# Designing a minibinder for a prolyl 4-hydroxylase domain

The target is the prolyl 4-hydroxylase alpha subunit Fe(2+) 2OG dioxygenase domain-containing protein from Gammaproteobacteria.

Target sequence: MSMSWPKGLERVSVVPEIFALELEDADSLNRRLLADFDTHAGDPDICRSHYFGGRCENVYIPPSKVPAIRRVLDAAVAAAAAILGTAPESLRAGFWFNEMGPGHTTTLHTHDDDDELLSAAYYVRVPPASGDFIAHNGSGRVQIAPRPGQMLLFRPDMPHEVAVNQSGERRLSVGINVGPGDSSSWGEASA

Starting binder: MSKYSNFSWKQWEEYKLQRRAERGPKPLGSGPSFLTEEEENDPDAKPRKIPATESDESFDKNFRR

All structures here are modeled, so every effect on binding is a prediction rather than a measurement.

## Ser8Asp and Trp9Arg

What happens when two charges enter the binder where its first helix begins?

Prediction: Predicted affinity falls steeply. In the parent sequence, Ser8 only grazes target Arg155, but Trp9 hydrogen-bonds to target Glu17 and nestles among Phe19, Ile83, Leu84, Leu118, Phe154 and Arg155. The candidate has no reliable pose. Arginine probably suits this largely hydrophobic pocket poorly, although the two mutations are not separated.

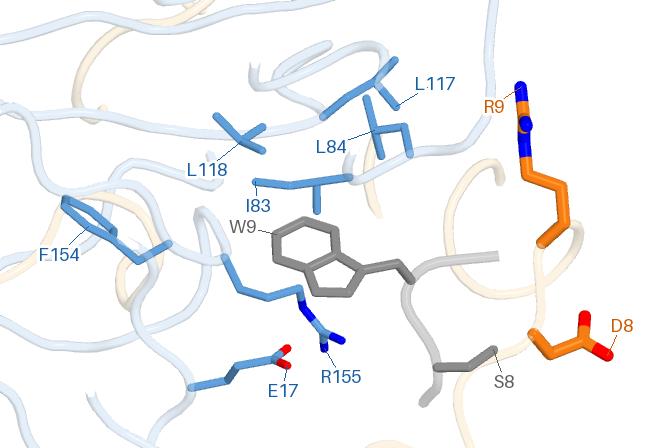
Ser8Asp and Trp9Arg near target Glu17, Leu84 and Arg155, with old side chains gray, new ones orange and target residues blue. These views use one predicted model apiece and draw its polar contacts as dashes; the text goes by what most predictions agree on, which may be fewer bonds.

## Ser33Arg, Phe34Tyr and Pro47Ser

How do three mutations in the binder's loops fare?

Prediction: The combination is computed to be unfavorable. Arg33 rests against target His50 and His109, where serine only brushed His50. Previously unengaged positions 34 and 47 now skim target His109 and Thr110 and meet Phe52, respectively. The pose shifts, and these added contacts do not explain the decline.

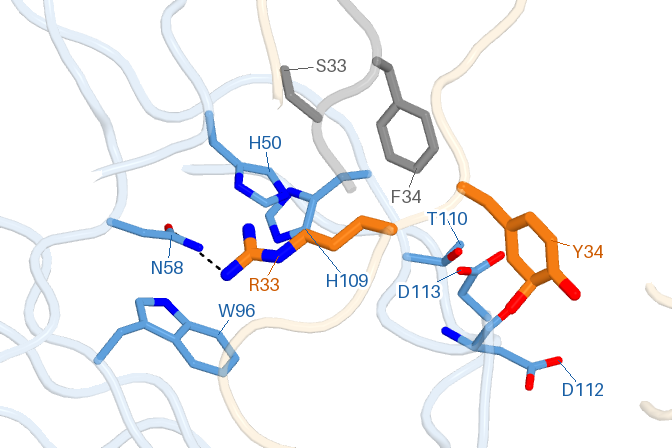
Ser33Arg and Phe34Tyr near target His50, His109 and Thr110.

## Glu13Val and Pro32Glu

What if the first helix loses an acid and a loop gains one?

Prediction: This candidate is expected to be a stronger binder. The pose shifts, and position 13 trades target Leu84 for Trp186, a fitting partner for nonpolar valine. Glu32 replaces proline's glancing contacts with a salt bridge to target Arg92. Either could help, and both carry forward in the parent sequence.

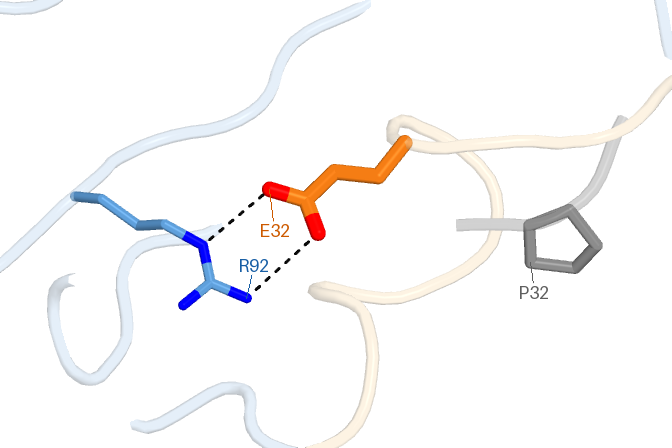
Pro32Glu beside target Arg92.

## Thr53Val

Does swapping a hydroxyl for a methyl matter at this loop position?

Prediction: Predicted affinity rises. Threonine hardly reached target Tyr51, whereas valine settles against Tyr60, Pro63 and Phe95 and makes a backbone-to-backbone hydrogen bond with Phe95. Binder Glu54 also gains a salt bridge to target Arg92. A nonpolar side chain plausibly seats the loop better on these rings, and Val53 is kept.

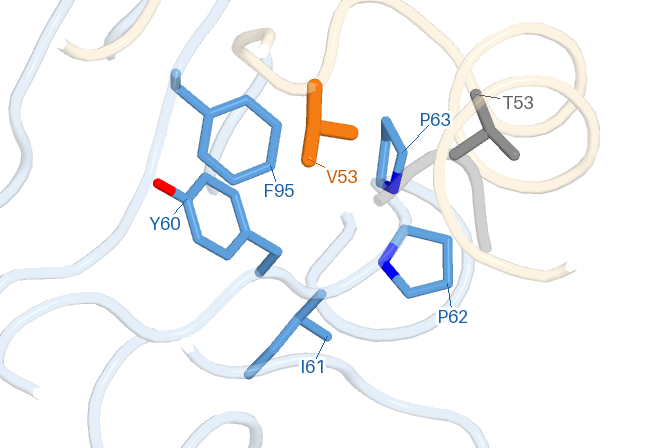
Thr53Val with target Tyr60, Pro63 and Phe95.

## Leu28Glu

What does an acid do in the loop after the first helix?

Prediction: A weaker binder is expected. Leucine lies against target Arg92, Ala93, Asp115, Glu116, Asn177 and Val178, while glutamate finds no lasting contact and the binder adopts a different pose. Burying a charge beside two target acids is probably costly.

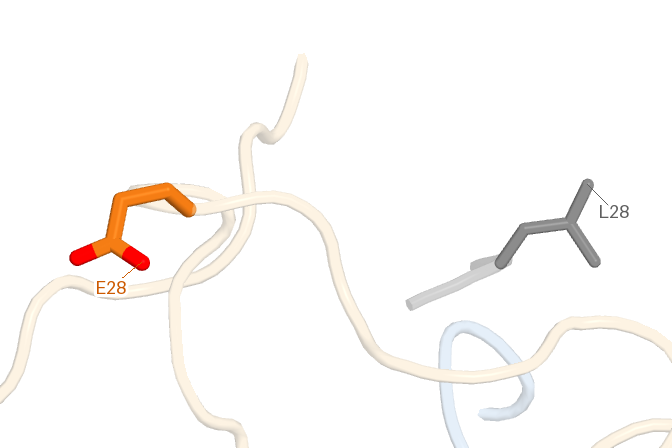
Leu28Glu in the binder's loop.

## Gln18Asn and Asp56Phe

How does the binder respond to a shorter amide in its first helix and a ring in its third?

Prediction: The pair is computed to be unfavorable. Position 18 has no stable target contact either way. Asp56 hydrogen-bonds to both the side chain and backbone of target Ser64, whereas phenylalanine merely brushes Pro63 and Ser64. Losing those bonds is the likelier cause.

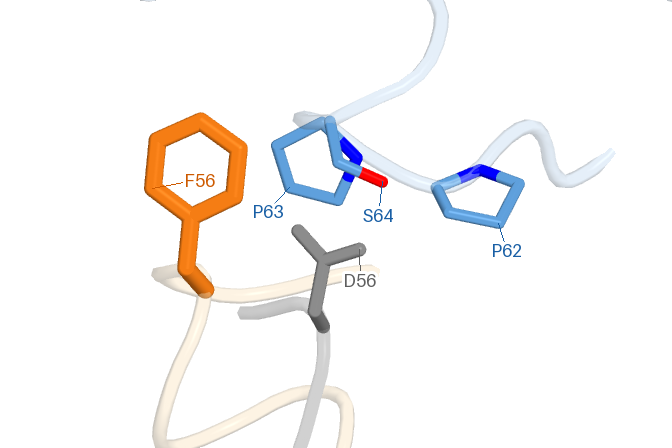
Asp56Phe near target Pro63 and Ser64.

## Arg23Asn, Leu28Met and Ser30Gln

What follows from changing the end of the first helix and the adjoining loop together?

Prediction: Predicted affinity drops. Met28 keeps leucine's partners, and Gln30 retains serine's hydrogen bond to target Tyr60 while adding one to Asn58. Asn23, however, gives up arginine's salt bridges to target Asp114 and Asp115, and binder Gly31 loses its bond to target His50. The missing positive charge may matter most, but it is not tested alone.

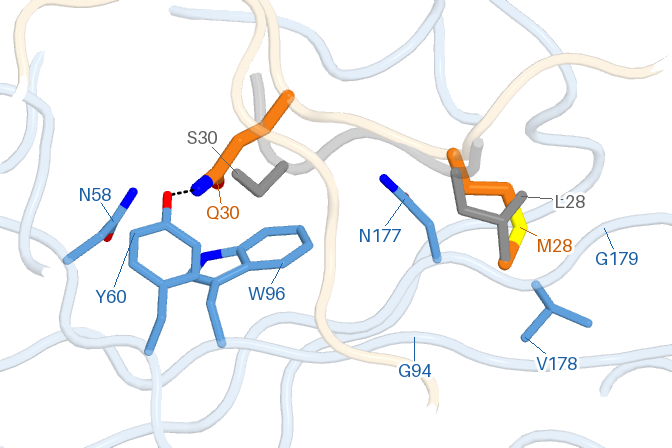
Leu28Met and Ser30Gln near target Asn58, Tyr60 and Asn177.

## Phe7His, Glu37Asp and Ala52Pro

Where do two loop mutations and a shorter acid in the second helix lead?

Prediction: The candidate is expected to bind more weakly. His7 preserves the backbone bond to target Arg155, Pro52 covers target Gly94, Phe95 and Trp96 as alanine does, and position 37 stays unengaged. Binder Lys49 loses its salt bridge to target Asp114, but the contacts single out no mutation.

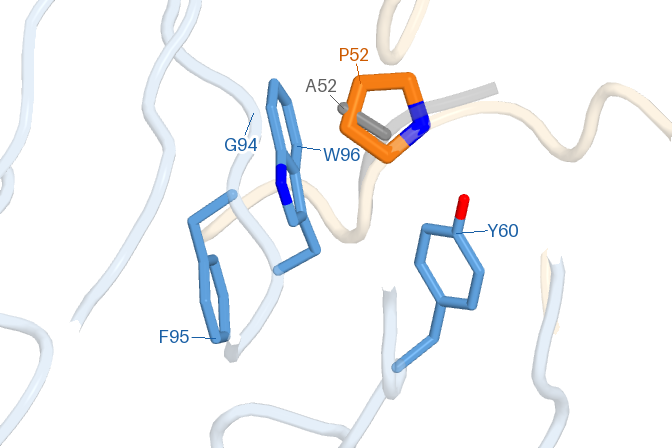
Ala52Pro against target Gly94, Phe95 and Trp96.

## Arg19Val and Leu28His

What about valine in the first helix with histidine in the following loop?

Prediction: Predicted affinity falls sharply. Val19 touches target Asp114 but cannot replace arginine's salt bridge to Asp112. His28 loses all of leucine's contacts, and as the pose shifts, binder Trp9 and Trp12 each lose a partner. Both mutations may contribute.

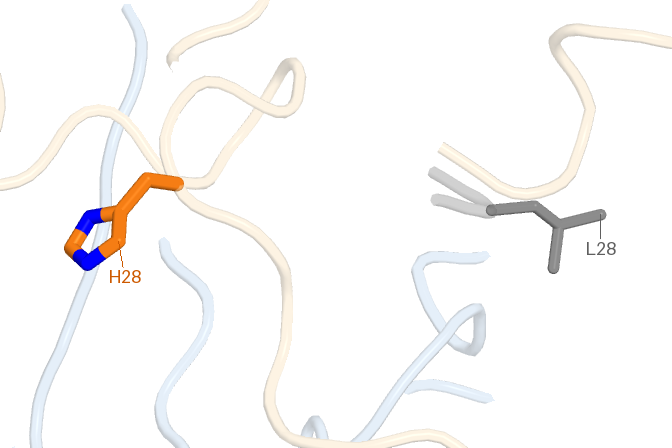
Leu28His in the binder's loop.

## Glu37Asp

What does shortening this second-helix acid do by itself?

Prediction: Predicted affinity is essentially unchanged, and the parent sequence stays. Neither acid holds a target contact. The earlier decline with this mutation therefore probably comes from Phe7His, Ala52Pro or both.

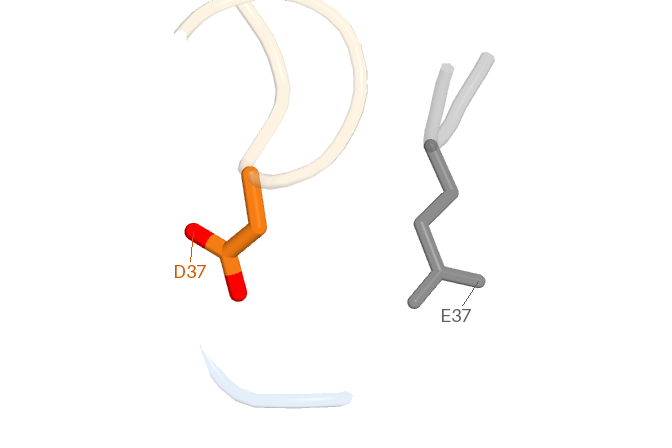
Glu37Asp in the binder's second helix.

## Pro25Asp, Leu28Glu and Phe34Ile

How does the loop after the first helix take two acids and an isoleucine?

Prediction: A much weaker binder is expected. Asp25 loses proline's faint contact with target Asp115, Glu28 again abandons leucine's site, and position 34 remains unengaged. The pose shifts, separating binder Val13 from target Trp186. A second acid near the target's acidic loop may compound the cost of Leu28Glu.

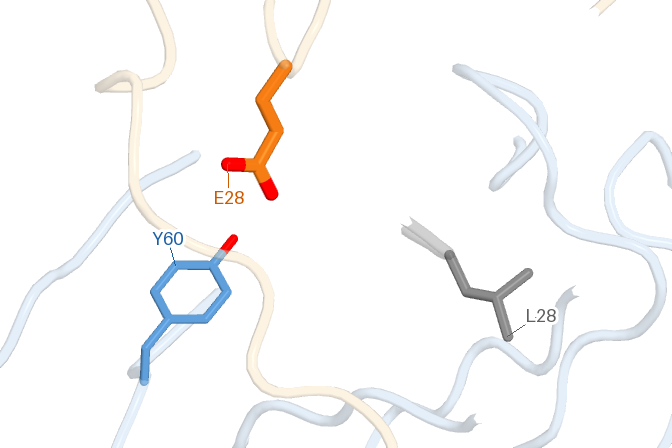
Leu28Glu with target Tyr60.

## Ser33Asp, Thr36Asp and Glu40Arg

What comes of rearranging charges in and before the second helix?

Prediction: The set is computed to be favorable. Position 33 moves from target Phe52 to His50, where aspartate accepts a backbone hydrogen bond. Asp36 grazes target Tyr51 and Phe52, and Arg40 lies against Phe52 and hydrogen-bonds to Thr107; neither predecessor held a contact. Arginine's reach may help, but the credit cannot be divided. All three enter the parent sequence.

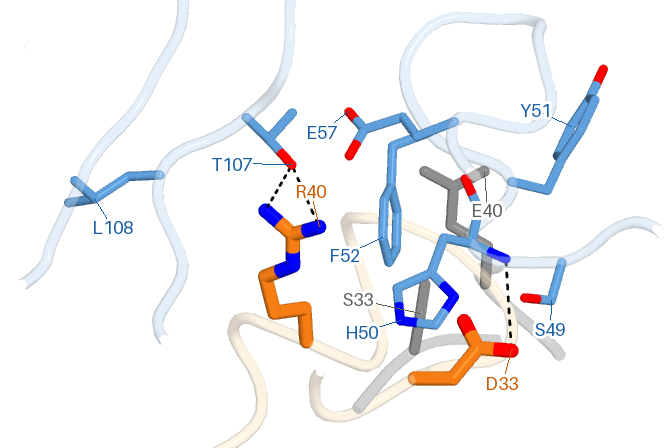
Ser33Asp and Glu40Arg near target His50, Phe52 and Thr107.

## Val13Arg and Ala52Met

How do longer side chains fare at a helix position and a loop position?

Prediction: Predicted affinity declines. Arg13 leaves target Trp186 to hydrogen-bond with the backbone of Leu84 and Gly85. Met52 adds target Ile176 and Asn177 to alanine's partners. Meanwhile, binder Lys16 loses its salt bridge to target Glu116, and binder Arg40 releases target Phe52 and Thr107. These losses apparently outweigh the gains.

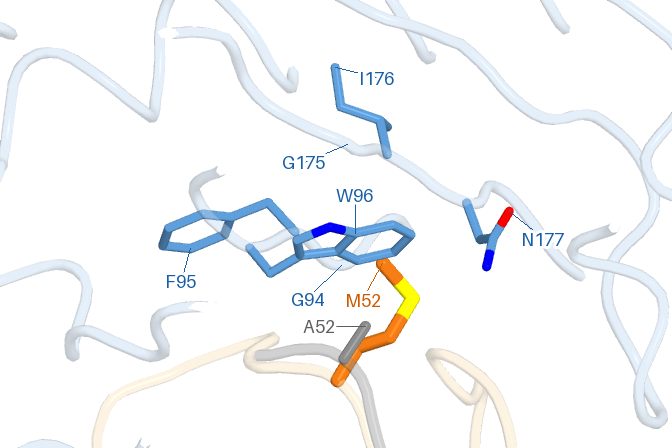
Ala52Met near target Trp96, Ile176 and Asn177.

## Glu54Asn

What happens when this loop acid becomes a shorter, neutral amide?

Prediction: The mutation is computed to be highly unfavorable. Glutamate forms a salt bridge with target Arg92, while asparagine makes no persistent contact. The pose shifts, and binder Arg23 loses its salt bridge to target Asp115. The Glu54 charge pair seems to hold more than its own loop in place.

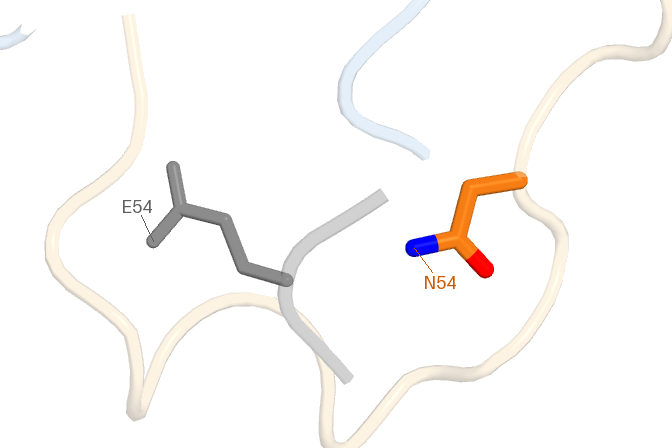
Glu54Asn in the binder's loop.

## Leu28Ile and Glu37Tyr

What about leucine's isomer in the loop, with tyrosine in the second helix?

Prediction: This candidate is expected to be a weaker binder. Ile28 keeps target Arg92, Ala93 and Asp115, but exchanges Glu116 and Val178 for Asn177. Tyr37 loses glutamate's marginal contact with target Phe52. The pose shifts, and binder Lys16 loses its salt bridge to target Asp112. Isoleucine's branching may fit less well, though tyrosine could contribute.

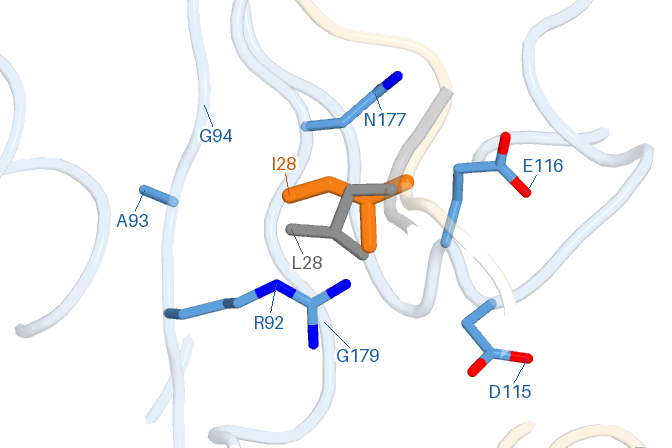
Leu28Ile among target Arg92, Asp115 and Asn177.

## What the predictions favor

The best design carries Glu13Val, Pro32Glu, Ser33Asp, Thr36Asp, Glu40Arg and Thr53Val. Its modeled interface is confident, and its predicted affinity is far above the starting binder's.

Final binder: MSKYSNFSWKQWVEYKLQRRAERGPKPLGSGEDFLDEEERNDPDAKPRKIPAVESDESFDKNFRR

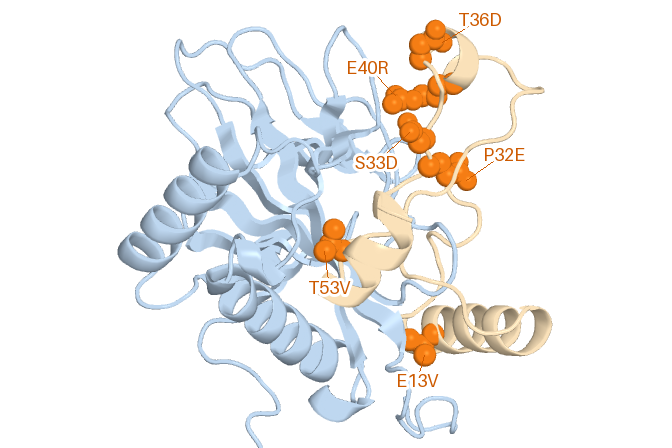
The final complex, with the target pale blue, the binder pale orange and the changed side chains as orange spheres.

The predictions favor nonpolar anchors on the binder: Trp9 in the target's Phe19 and Leu118 pocket, Val13 on target Trp186, Leu28 beside target Ala93 and Val178, and Val53 on target Tyr60 and Phe95. Binder Trp12, never varied, lies against target Arg155 and Pro156.

They also favor complementary charges. Binder Lys16, Arg20, Arg23 and Lys49 pair with the target's acidic loop from Asp112 to Glu116, while binder Glu54 pairs with target Arg92. Binder Glu32 no longer reaches that arginine in the final model. Binder Asp33, Arg40 and Asp56 supply hydrogen bonds to target His50, Thr107 and Ser64, respectively.

The clearest things to avoid, by these predictions, are an acid at binder position 28 and the loss of the acid at 54. Combined mutations also caution against arginine at 9 or 13, removing the arginines at 19 or 23, and replacing Asp56 with a hydrophobic ring.